# A nanobody against a DUF4188 protein from Bacillales

Target, a DUF4188 domain-containing protein (possibly a single domain of it): MAAIHKGRYSAQIEGEFVVFIIGMRINWLWAIHKWLPVFNAMGPMIKELYQNPDTGFLGTEFMLNWRGVTLLQYWRSYDELEKYARGGLHLEAWKRFNTSIGSDGSVGIYHETYKAQSGSYETIYANMPKFGLAKVSSHVPSTGGMATSRRRMGGENEPAVETPQNP

Starting nanobody: EVQLVESGGGLVQPGGSLRLSCAASGSTFGIFVKAWYRQAPGKGRELVAGILVTGITFYADSVKGRFTISRDNAKNTLYLQMNSLRPEDTAVYYCAFVLIFLDLGLAILYWGQGTLVTVSS

The predicted pose of the binder on its target:
């Protein structure tokens, strides 16, 4: 089980990186034969990425919701993500979706890609295990210059209330 | 691993009723969907009714208003109440569970062995 880090922490990563959100939505609950294969394509892709560390893949969070699945992924660069997307299990899954599963609207798929760099993101984790960006970067107490969201984004202000010390 | 055992099938006259049961044993952590399917002779399996882990139900059009899916989570049992039965409801009925194994990133569909329902004079 994941270790819980009591208190407030934030994550920093050197240089640019990419946040890649990819997922599926079950549009027709009764069409289990349509959405089950889409769901089951995700596990092998995650395994392939961890087994091949030179791809630029940094890590993922697998999130189940009532109508589907969302993967939150972190990548070193867009070029490495694009290279992955052009081949491997991702390309095969995309081809299968287009030819057999996705034409009737029973299952939806989506992605969003965001390039990030210093000054364009901030994170805060309270009483969390390492999660998201913190799994693939530094994991430091949220103190001093990291006390507010604006400061973590590279600006200046003061907290509306004092931040409690970590335990 | 989960094991599913159906019961309650039999011979019934048109207009009659039957109640099917599906007992689940083994590990049932991670169940996302419980469903009933049926397979008439010479045809593929078709969905009859399902219930999500949240309690939301869904039904095939051919059985809406006549069949009711329900569950008893304490007994790990799934039910299908079938009323106003018709000859075209004759089929082998299967229960099916979709289990999600988040650690593996997998969803597995488990099937029971089936119970025969015959609707005829």
């Amino acid at each position: 089980m994941a270790a819980i880090h009591k208190g407030r922490y934030s994550a920093q990563i050197e240089g640019e990186f990419v946040v890649f959100i990819i997922g599926m939505r079950i549009n027709w609950l009764w069409a289990i034969h349509k959405w089950l294969p889409v769901f089951n394509a995700m596990g092998p892709m995650i395994k392939e990425l961890y087994q091949n560390p030179d791809t630029g893949f940094l890590g993922t969070e697998f999130m189940l919701n009532w109508r589907g699945v969302t993967l939150l992924q972190y990548w070193r660069s867009y070029d490495e993500l694009e290279k992955y997307a052009r081949g491997g299990l991702h390309l095969e899954a995309w081809k299968r979706f287009n030819t057999s599963i996705g034409s009737d609207g029973s299952v939806g798929i989506y992605h969003e890609t965001y390039k990030a760099q210093s000054g364009s993101y901030e994170t805060i984790y309270a009483n969390m295990p390492k999660f998201g960006l913190a799994k693939v970067s530094s994991h430091v107490p949220s103190t001093g210059g990291m006390a507010t969201s604006r400061r973590r984004m590279g600006g200046e202000n003061e907290p509306a209330v004092e931040t409690p010390q970590n335990p | 691993e989960v094991q599913l055992v159906e019961s309650g099938g039999g011979l019934v006259q048109p207009g009659g009723s039957l109640r099917l049961s599906c007992a689940a044993s083994g590990s049932t952590f991670g169940i996302f969907v419980k469903a009933w399917y049926r397979q008439a002779p010479g045809k593929g399996r078709e969905l009859v009714a399902g219930i999500l882990v949240t309690g939301i139900t869904f039904y095939a059009d051919s059985v809406k208003g006549r069949f009711t899916i329900s569950r008893d989570n304490a007994k790990n049992t799934l039910y299908l109440q079938m009323n106003s039965l018709r000859p075209e409801d004759t089929a082998v009925y299967y229960c099916a569970f979709v289990l999600i194994f988040l650690d593996l990133g997998l969803a597995i569909l488990y099937w029971g062995q089936g119970t025969l329902v015959t609707v005829s004079s």

The site was largely hydrophobic. Target loops presented Leu29, Trp30 and Trp66, helices supplied Ile32, Trp35 and the stretch from Leu36 to Ile46, and strands added Ile26, Phe62 and Leu64. The nanobody met it with all three CDR loops and some framework. Both chains are numbered sequentially, with no antibody scheme.

Every structure and effect on binding described here was computed by a predictive model rather than measured. Each round mutated the baseline, the best design up to then, and was compared with it.

## The CDRs around the target's Trp66 and Trp35

Round 1, V53Y+L106K, ranked better and became the baseline. In CDR2, Val53 had only grazed the target's Trp66, whereas Tyr53 packed against it, though the binder's Thr54 lost its own contact there. Position 106, in CDR3, stayed peripheral. The aromatic ring's longer reach was the likelier benefit, but neither mutation was tested alone.

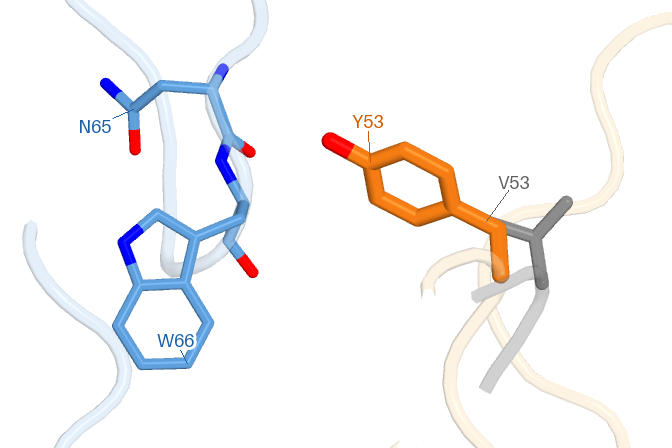
V53Y beside target Asn65 and Trp66, with the old side chain gray, the new one orange and target residues blue. The close-ups each come from a single predicted structure, whose polar contacts are dashed; the text follows the consensus of the predictions, so the two can differ.

With F32D, round 2 ranked far worse. The binder's Phe32, in CDR1, had rested against target Ile26, Trp35 and Leu64, and the aspartate variant could not be placed reliably. Burying a charge among those nonpolar groups was probably costly.

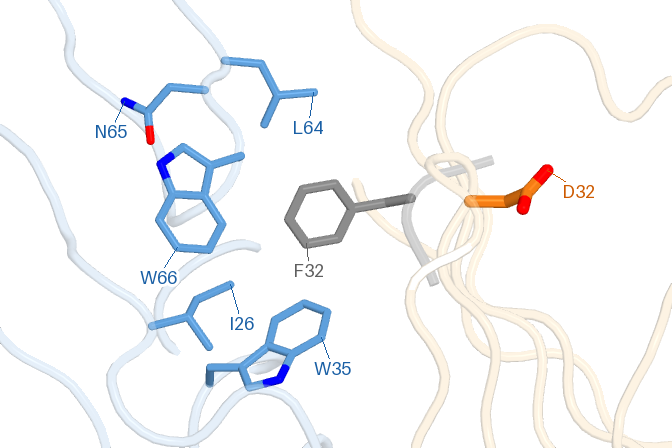
F32D near target Ile26, Trp35 and Leu64.

Round 3 tried F32E, which was predicted to bind much more weakly. Again no trustworthy complex emerged. Glutamate's extra methylene evidently could not replace the ring against the target's hydrophobic patch.

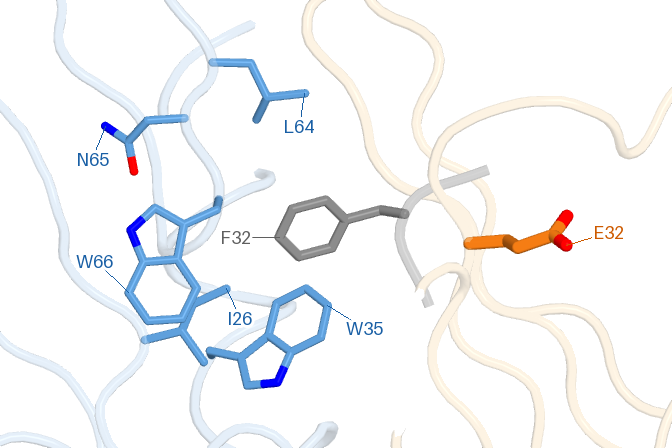
F32E near target Ile26, Trp35 and Leu64.

## CDR3 along the target's helical surface

F32D+G105D ranked far worse in round 4, and its binding mode was uncertain. Gly105, in CDR3, had only skimmed target Phe39, Asn40, Gly43 and Phe62. Since F32D alone had been so damaging, the round said little about position 105.

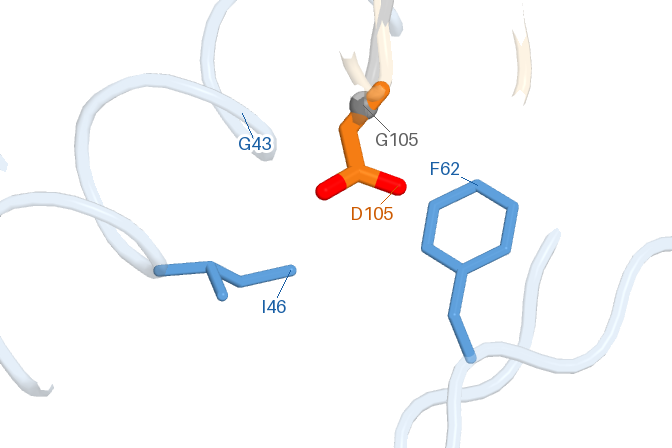
G105D near target Gly43, Ile46 and Phe62.

In round 5, G105I was predicted to bind more tightly and was carried forward. Where glycine had offered no side chain, isoleucine packed against target Met42, Gly43, Ile46 and Phe62. It appeared to fill a vacant hydrophobic hollow between helix and strand.

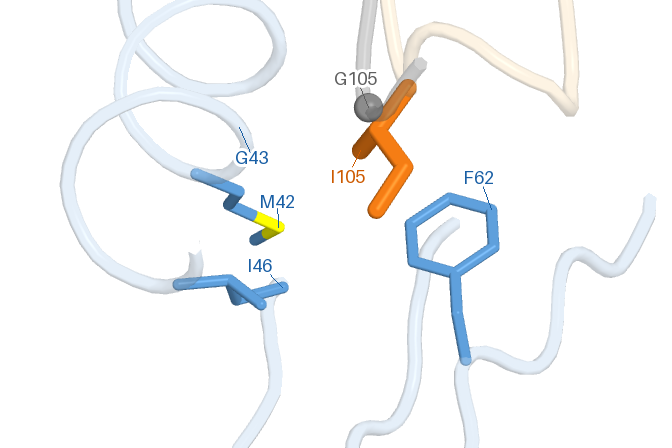
G105I among target Met42, Gly43, Ile46 and Phe62.

## Around the target's Trp30 and Ile32

Round 6 combined V33N+G50L and ranked far worse, with no dependable placement. Val33 in CDR1 had lain against the target's Trp30, which Gly50 in CDR2 just brushed. A polar amide may have spoiled the packing, or leucine may have lacked room.

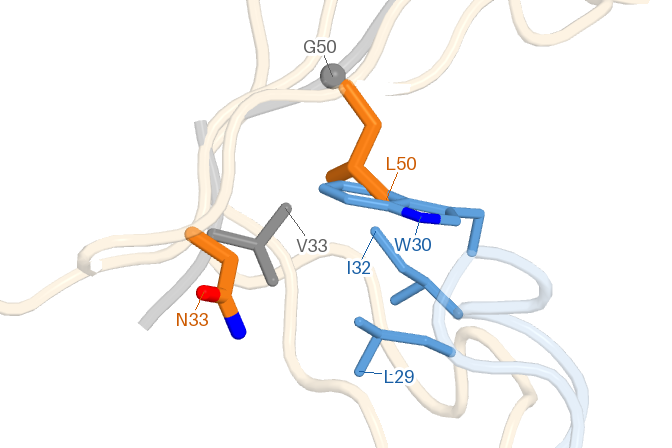
V33N+G50L laid onto the earlier design's pose, near target Leu29, Trp30 and Ile32.

V98I, in round 7, was predicted to bind more weakly. This CDR3 valine had touched the target's Ile32, and isoleucine reached Trp35 as well. The added contact did not explain the decline, though the space may already have been snug.

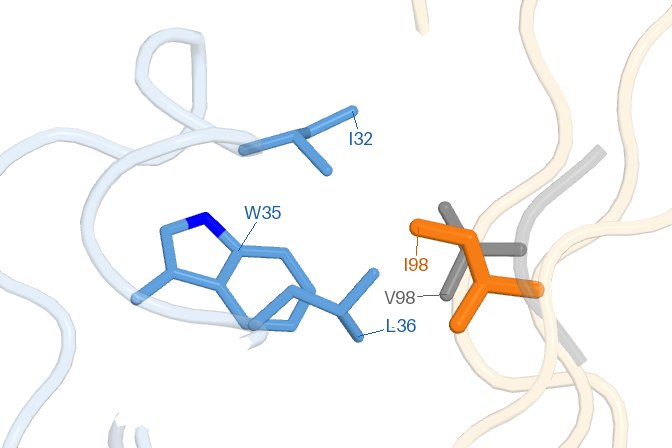
V98I beside target Ile32, Trp35 and Leu36.

Round 8, L52N+F58W, ranked about level, so the baseline stood. In CDR2, Asn52 kept leucine's contacts with target Leu29 and Trp30 but lost Trp66, while Trp58 met Trp30 as phenylalanine had. Either both mutations were mild or their effects cancelled.

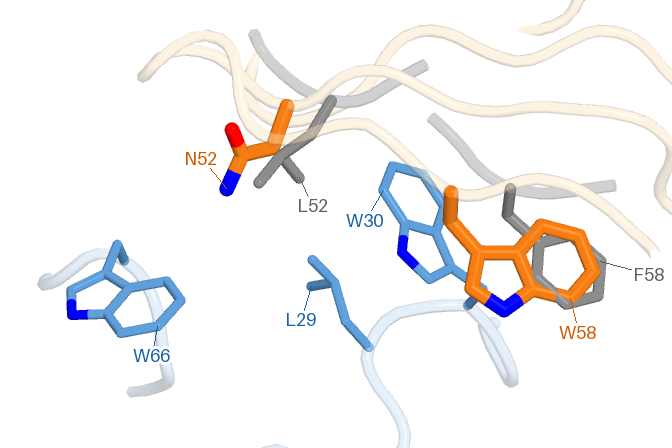
L52N+F58W near target Leu29, Trp30 and Trp66.

For G50F+I56M, round 9 predicted much weaker binding and gave no convincing complex. The CDR2 residue Ile56 had packed against the target's Trp66, and methionine would have kept that position nonpolar. Crowding by a ring at position 50, beside target Trp30, seemed likelier, but was not isolated.

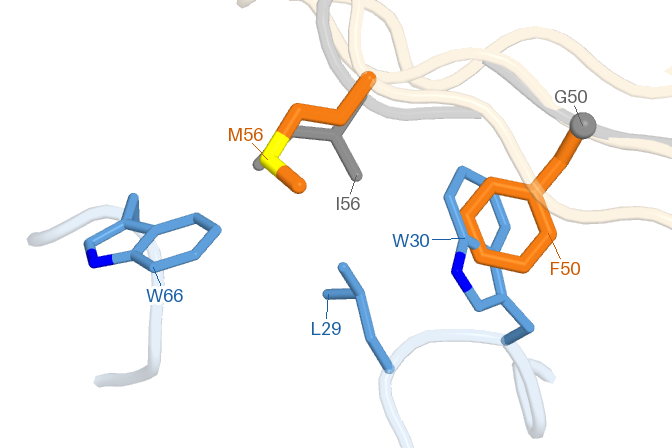
G50F+I56M laid onto the earlier design's pose, near target Leu29, Trp30 and Trp66.

## The target's Phe62 and the loop at Trp66

Round 10 introduced L102E+L104E, ranked better and set a new baseline. In CDR3, Glu102 still lay against target Phe62 but gave up leucine's contact with Leu64, and position 104 remained marginal beside target Gly43. Elsewhere, binder Val33, Thr54 and Phe58 picked up target Trp35, Trp66 and Leu29, respectively. No salt bridge explained the gain; these edge positions may simply have suited water-friendly side chains.

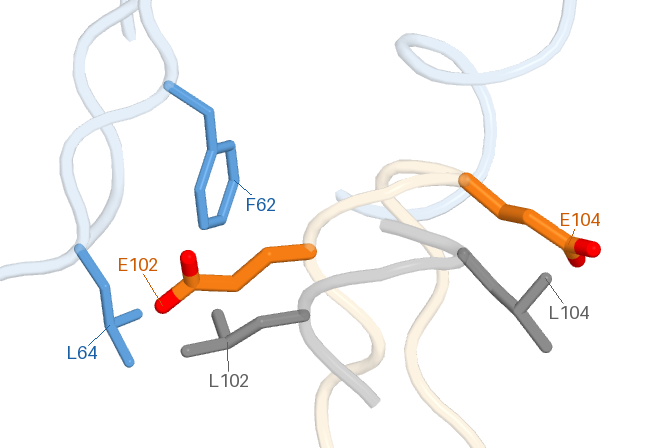
L102E+L104E near target Phe62 and Leu64.

Y53P+E102D ranked far worse in round 11 and could not be positioned with confidence. Tyr53 had packed against target Asn65 and Trp66 and hydrogen-bonded to the latter's backbone. Proline could hardly reproduce that and might have bent CDR2, while the shorter Asp102 might have fallen short of target Phe62.

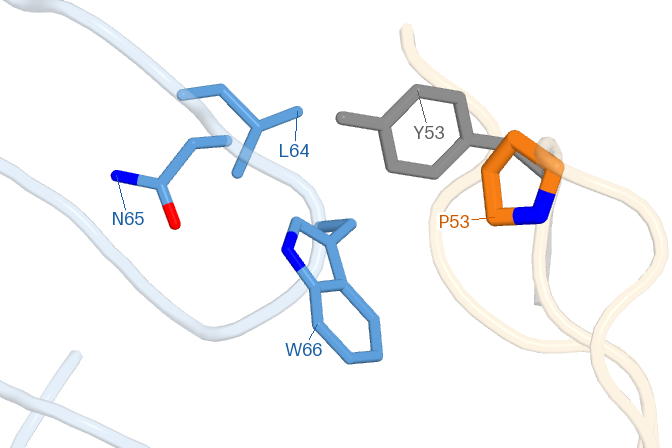
Y53P laid onto the earlier design's pose, near target Leu64, Asn65 and Trp66.

## The target's surface from Leu29 to Leu36

In round 12, V33L+F58Y was predicted to bind more tightly and was adopted. Leu33 traded valine's contact with target Trp35 for Trp30 and Ile32. Tyr58 held the target's Trp30 but released Leu29, which the binder's Phe32 now touched. Binder Thr54, Val98 and Ile100 also shed some contacts. Leucine's reach plausibly improved the fit, although the credit could not be divided.

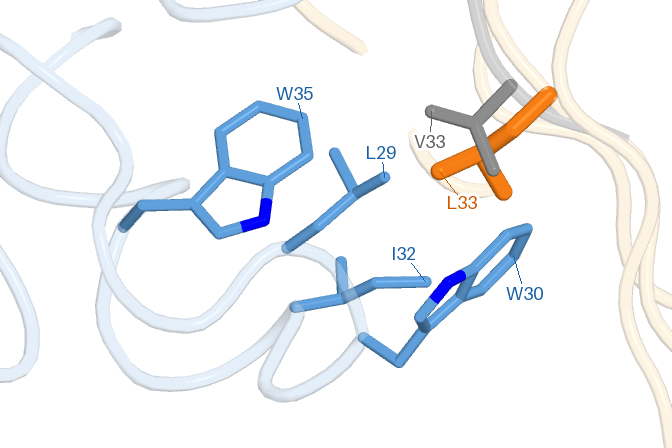
V33L among target Leu29, Trp30, Ile32 and Trp35.

Round 13, G50R+L109P, ranked far worse. Arg50 reached target Leu29 but sat near the like-charged target Arg67, and Pro109, in CDR3, packed against target Leu36, which leucine had only grazed. The binder's Tyr37 gained a hydrogen bond to the backbone of target Trp30, yet Leu33 and Tyr58 lost their packing. Bulk and repulsion at position 50, or a stiffened CDR3, could have been responsible.

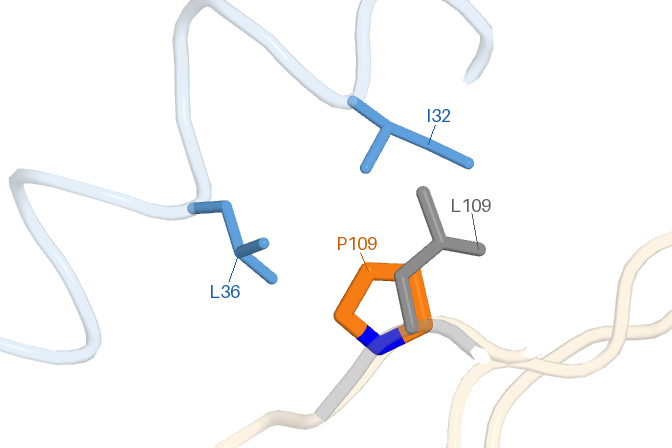
L109P near target Ile32 and Leu36.

## CDR3 over the target's Phe39

Much weaker binding was predicted for E102M+A107Q in round 14. Met102 kept the contact with target Phe62. Gln107 preserved alanine's packing on target Phe39 and its backbone hydrogen bond to Asn40, and added Trp35. However, binder Ile100 left target Phe39, and Ile105 moved from target Met42 to Phe39, suggesting that the larger glutamine may have displaced the loop.

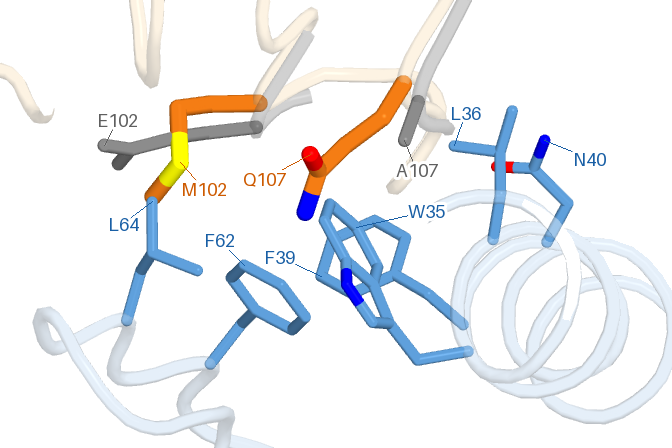
E102M+A107Q near target Trp35, Phe39, Asn40 and Phe62.

Round 15 made I105G+K106G, which ranked far worse. Gly105 formed a main-chain hydrogen bond with target Gly43, but isoleucine's hydrophobic packing vanished, while position 106 stayed peripheral. This mirrored round 5, although adjacent glycines may also have loosened CDR3.

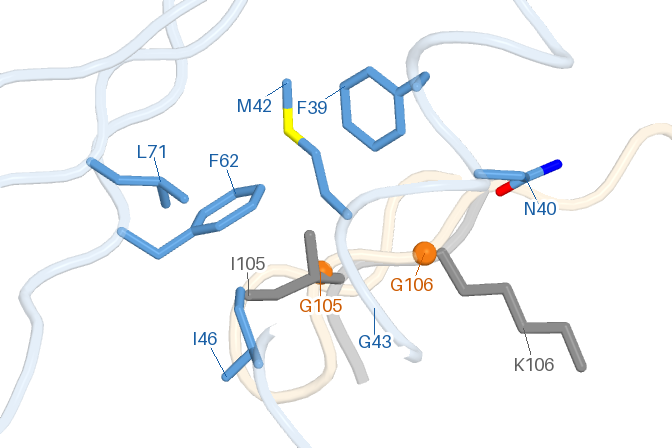
I105G+K106G near target Phe39, Met42, Gly43, Ile46 and Phe62.

I100E, in round 16, was predicted to bind far more weakly. Ile100 had bridged target Phe39 and Leu64, and glutamate kept only Leu64. The binder's Tyr53 also lost its hydrogen bond, and Glu102 its packing. A charge in this nonpolar spot apparently unsettled the wider interface.

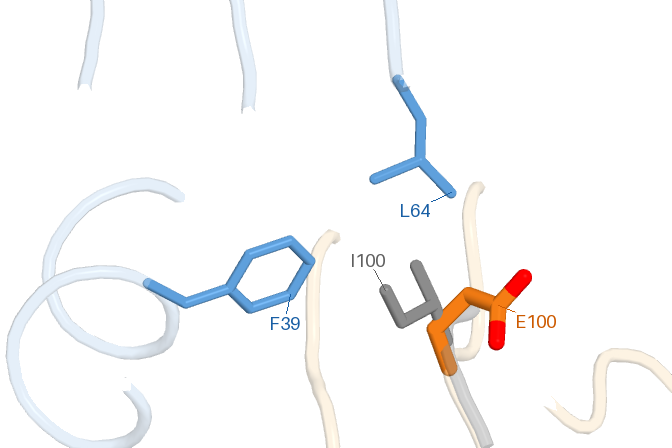
I100E beside target Phe39 and Leu64.

## The CDRs facing the target's Leu29 and Trp30

Round 17 paired L52N+V98F and ranked far worse. Asn52 kept target Leu29 but lost Trp30 and Trp66. Phe98 reached beyond target Ile32 to Trp35 and Leu36, and the binder's Leu33 gained contacts too. As in round 7, a bigger residue at 98 touched more without ranking better, hinting at crowding, though the loss at position 52 may have contributed.

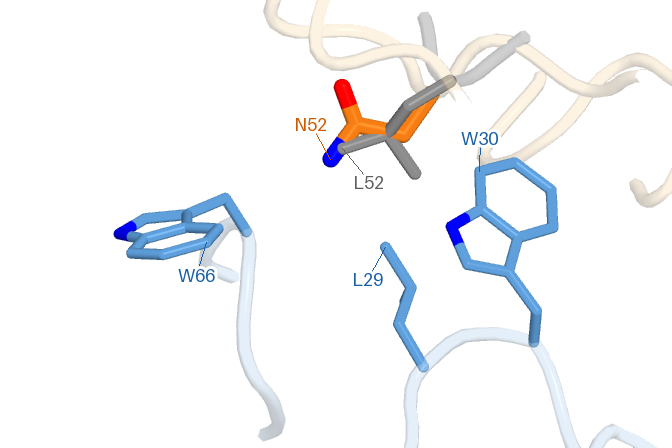
L52N near target Leu29, Trp30 and Trp66.

In round 18, G50D+K106L was predicted to bind much more weakly. Neither new side chain made substantial contact, but binder Leu33 lost target Trp30 and Ile32, and binder Phe32 lost target Leu29. Leu106 merely restored the starting residue, so the aspartate beside the target's hydrophobic loop was the likelier cause.

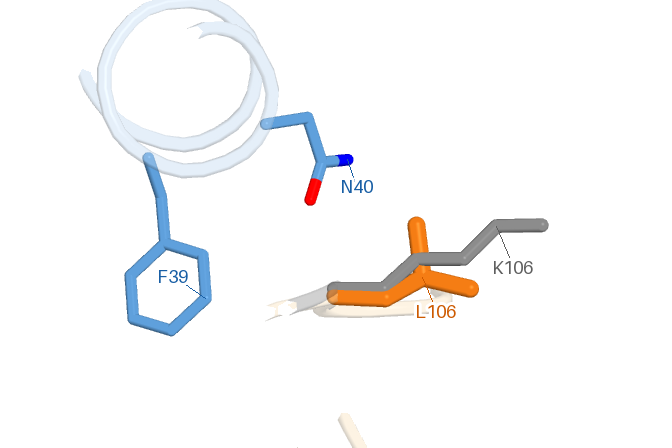
K106L near target Phe39 and Asn40.

## The whole interface

The best design was that of round 12, carrying V33L+V53Y+F58Y+L102E+L104E+G105I+L106K. It ranked far better than the start, and its interface was predicted with confidence.

Final nanobody: EVQLVESGGGLVQPGGSLRLSCAASGSTFGIFLKAWYRQAPGKGRELVAGILYTGITYYADSVKGRFTISRDNAKNTLYLQMNSLRPEDTAVYYCAFVLIFEDEIKAILYWGQGTLVTVSS

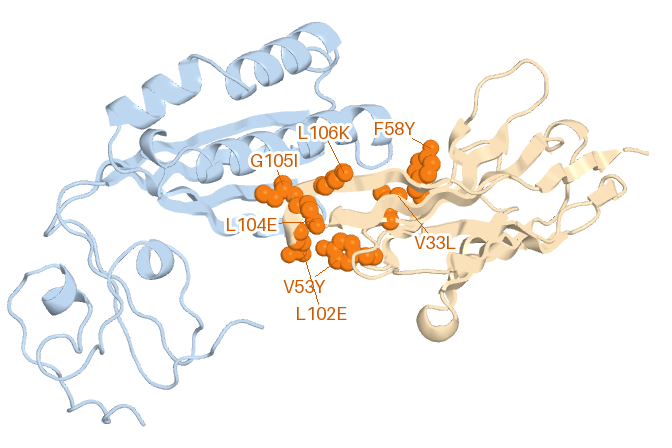
The final complex, with the target pale blue, the binder pale orange and side chains that differ from the start as orange spheres.

The predictions favored well-fitted hydrophobic side chains at the core of the interface. These were the binder's aromatic Phe32, against target Ile26, Trp35 and Leu64; its Ile100, across target Phe39 and Leu64; and its Ile105, between target Met42, Ile46 and Phe62. Single mutations supported each. Paired mutations gave softer support to binder Leu33 and Tyr58 at the target's Trp30, and to binder Tyr53, which offered a ring and a hydrogen bond to the target's Trp66.

Elsewhere the predictions favored keeping the binder small: valine at 98 and, less certainly, alanine at 107 and glycine at 50. Every variant replacing that glycine ranked far worse, though each carried a second mutation. Charge was accommodated at the binder's edge positions 102, 104 and 106. The changes to avoid were acids at 32 or 100, removal of the side chain at 105, and probably proline at 53 or extra bulk where the fit was already close.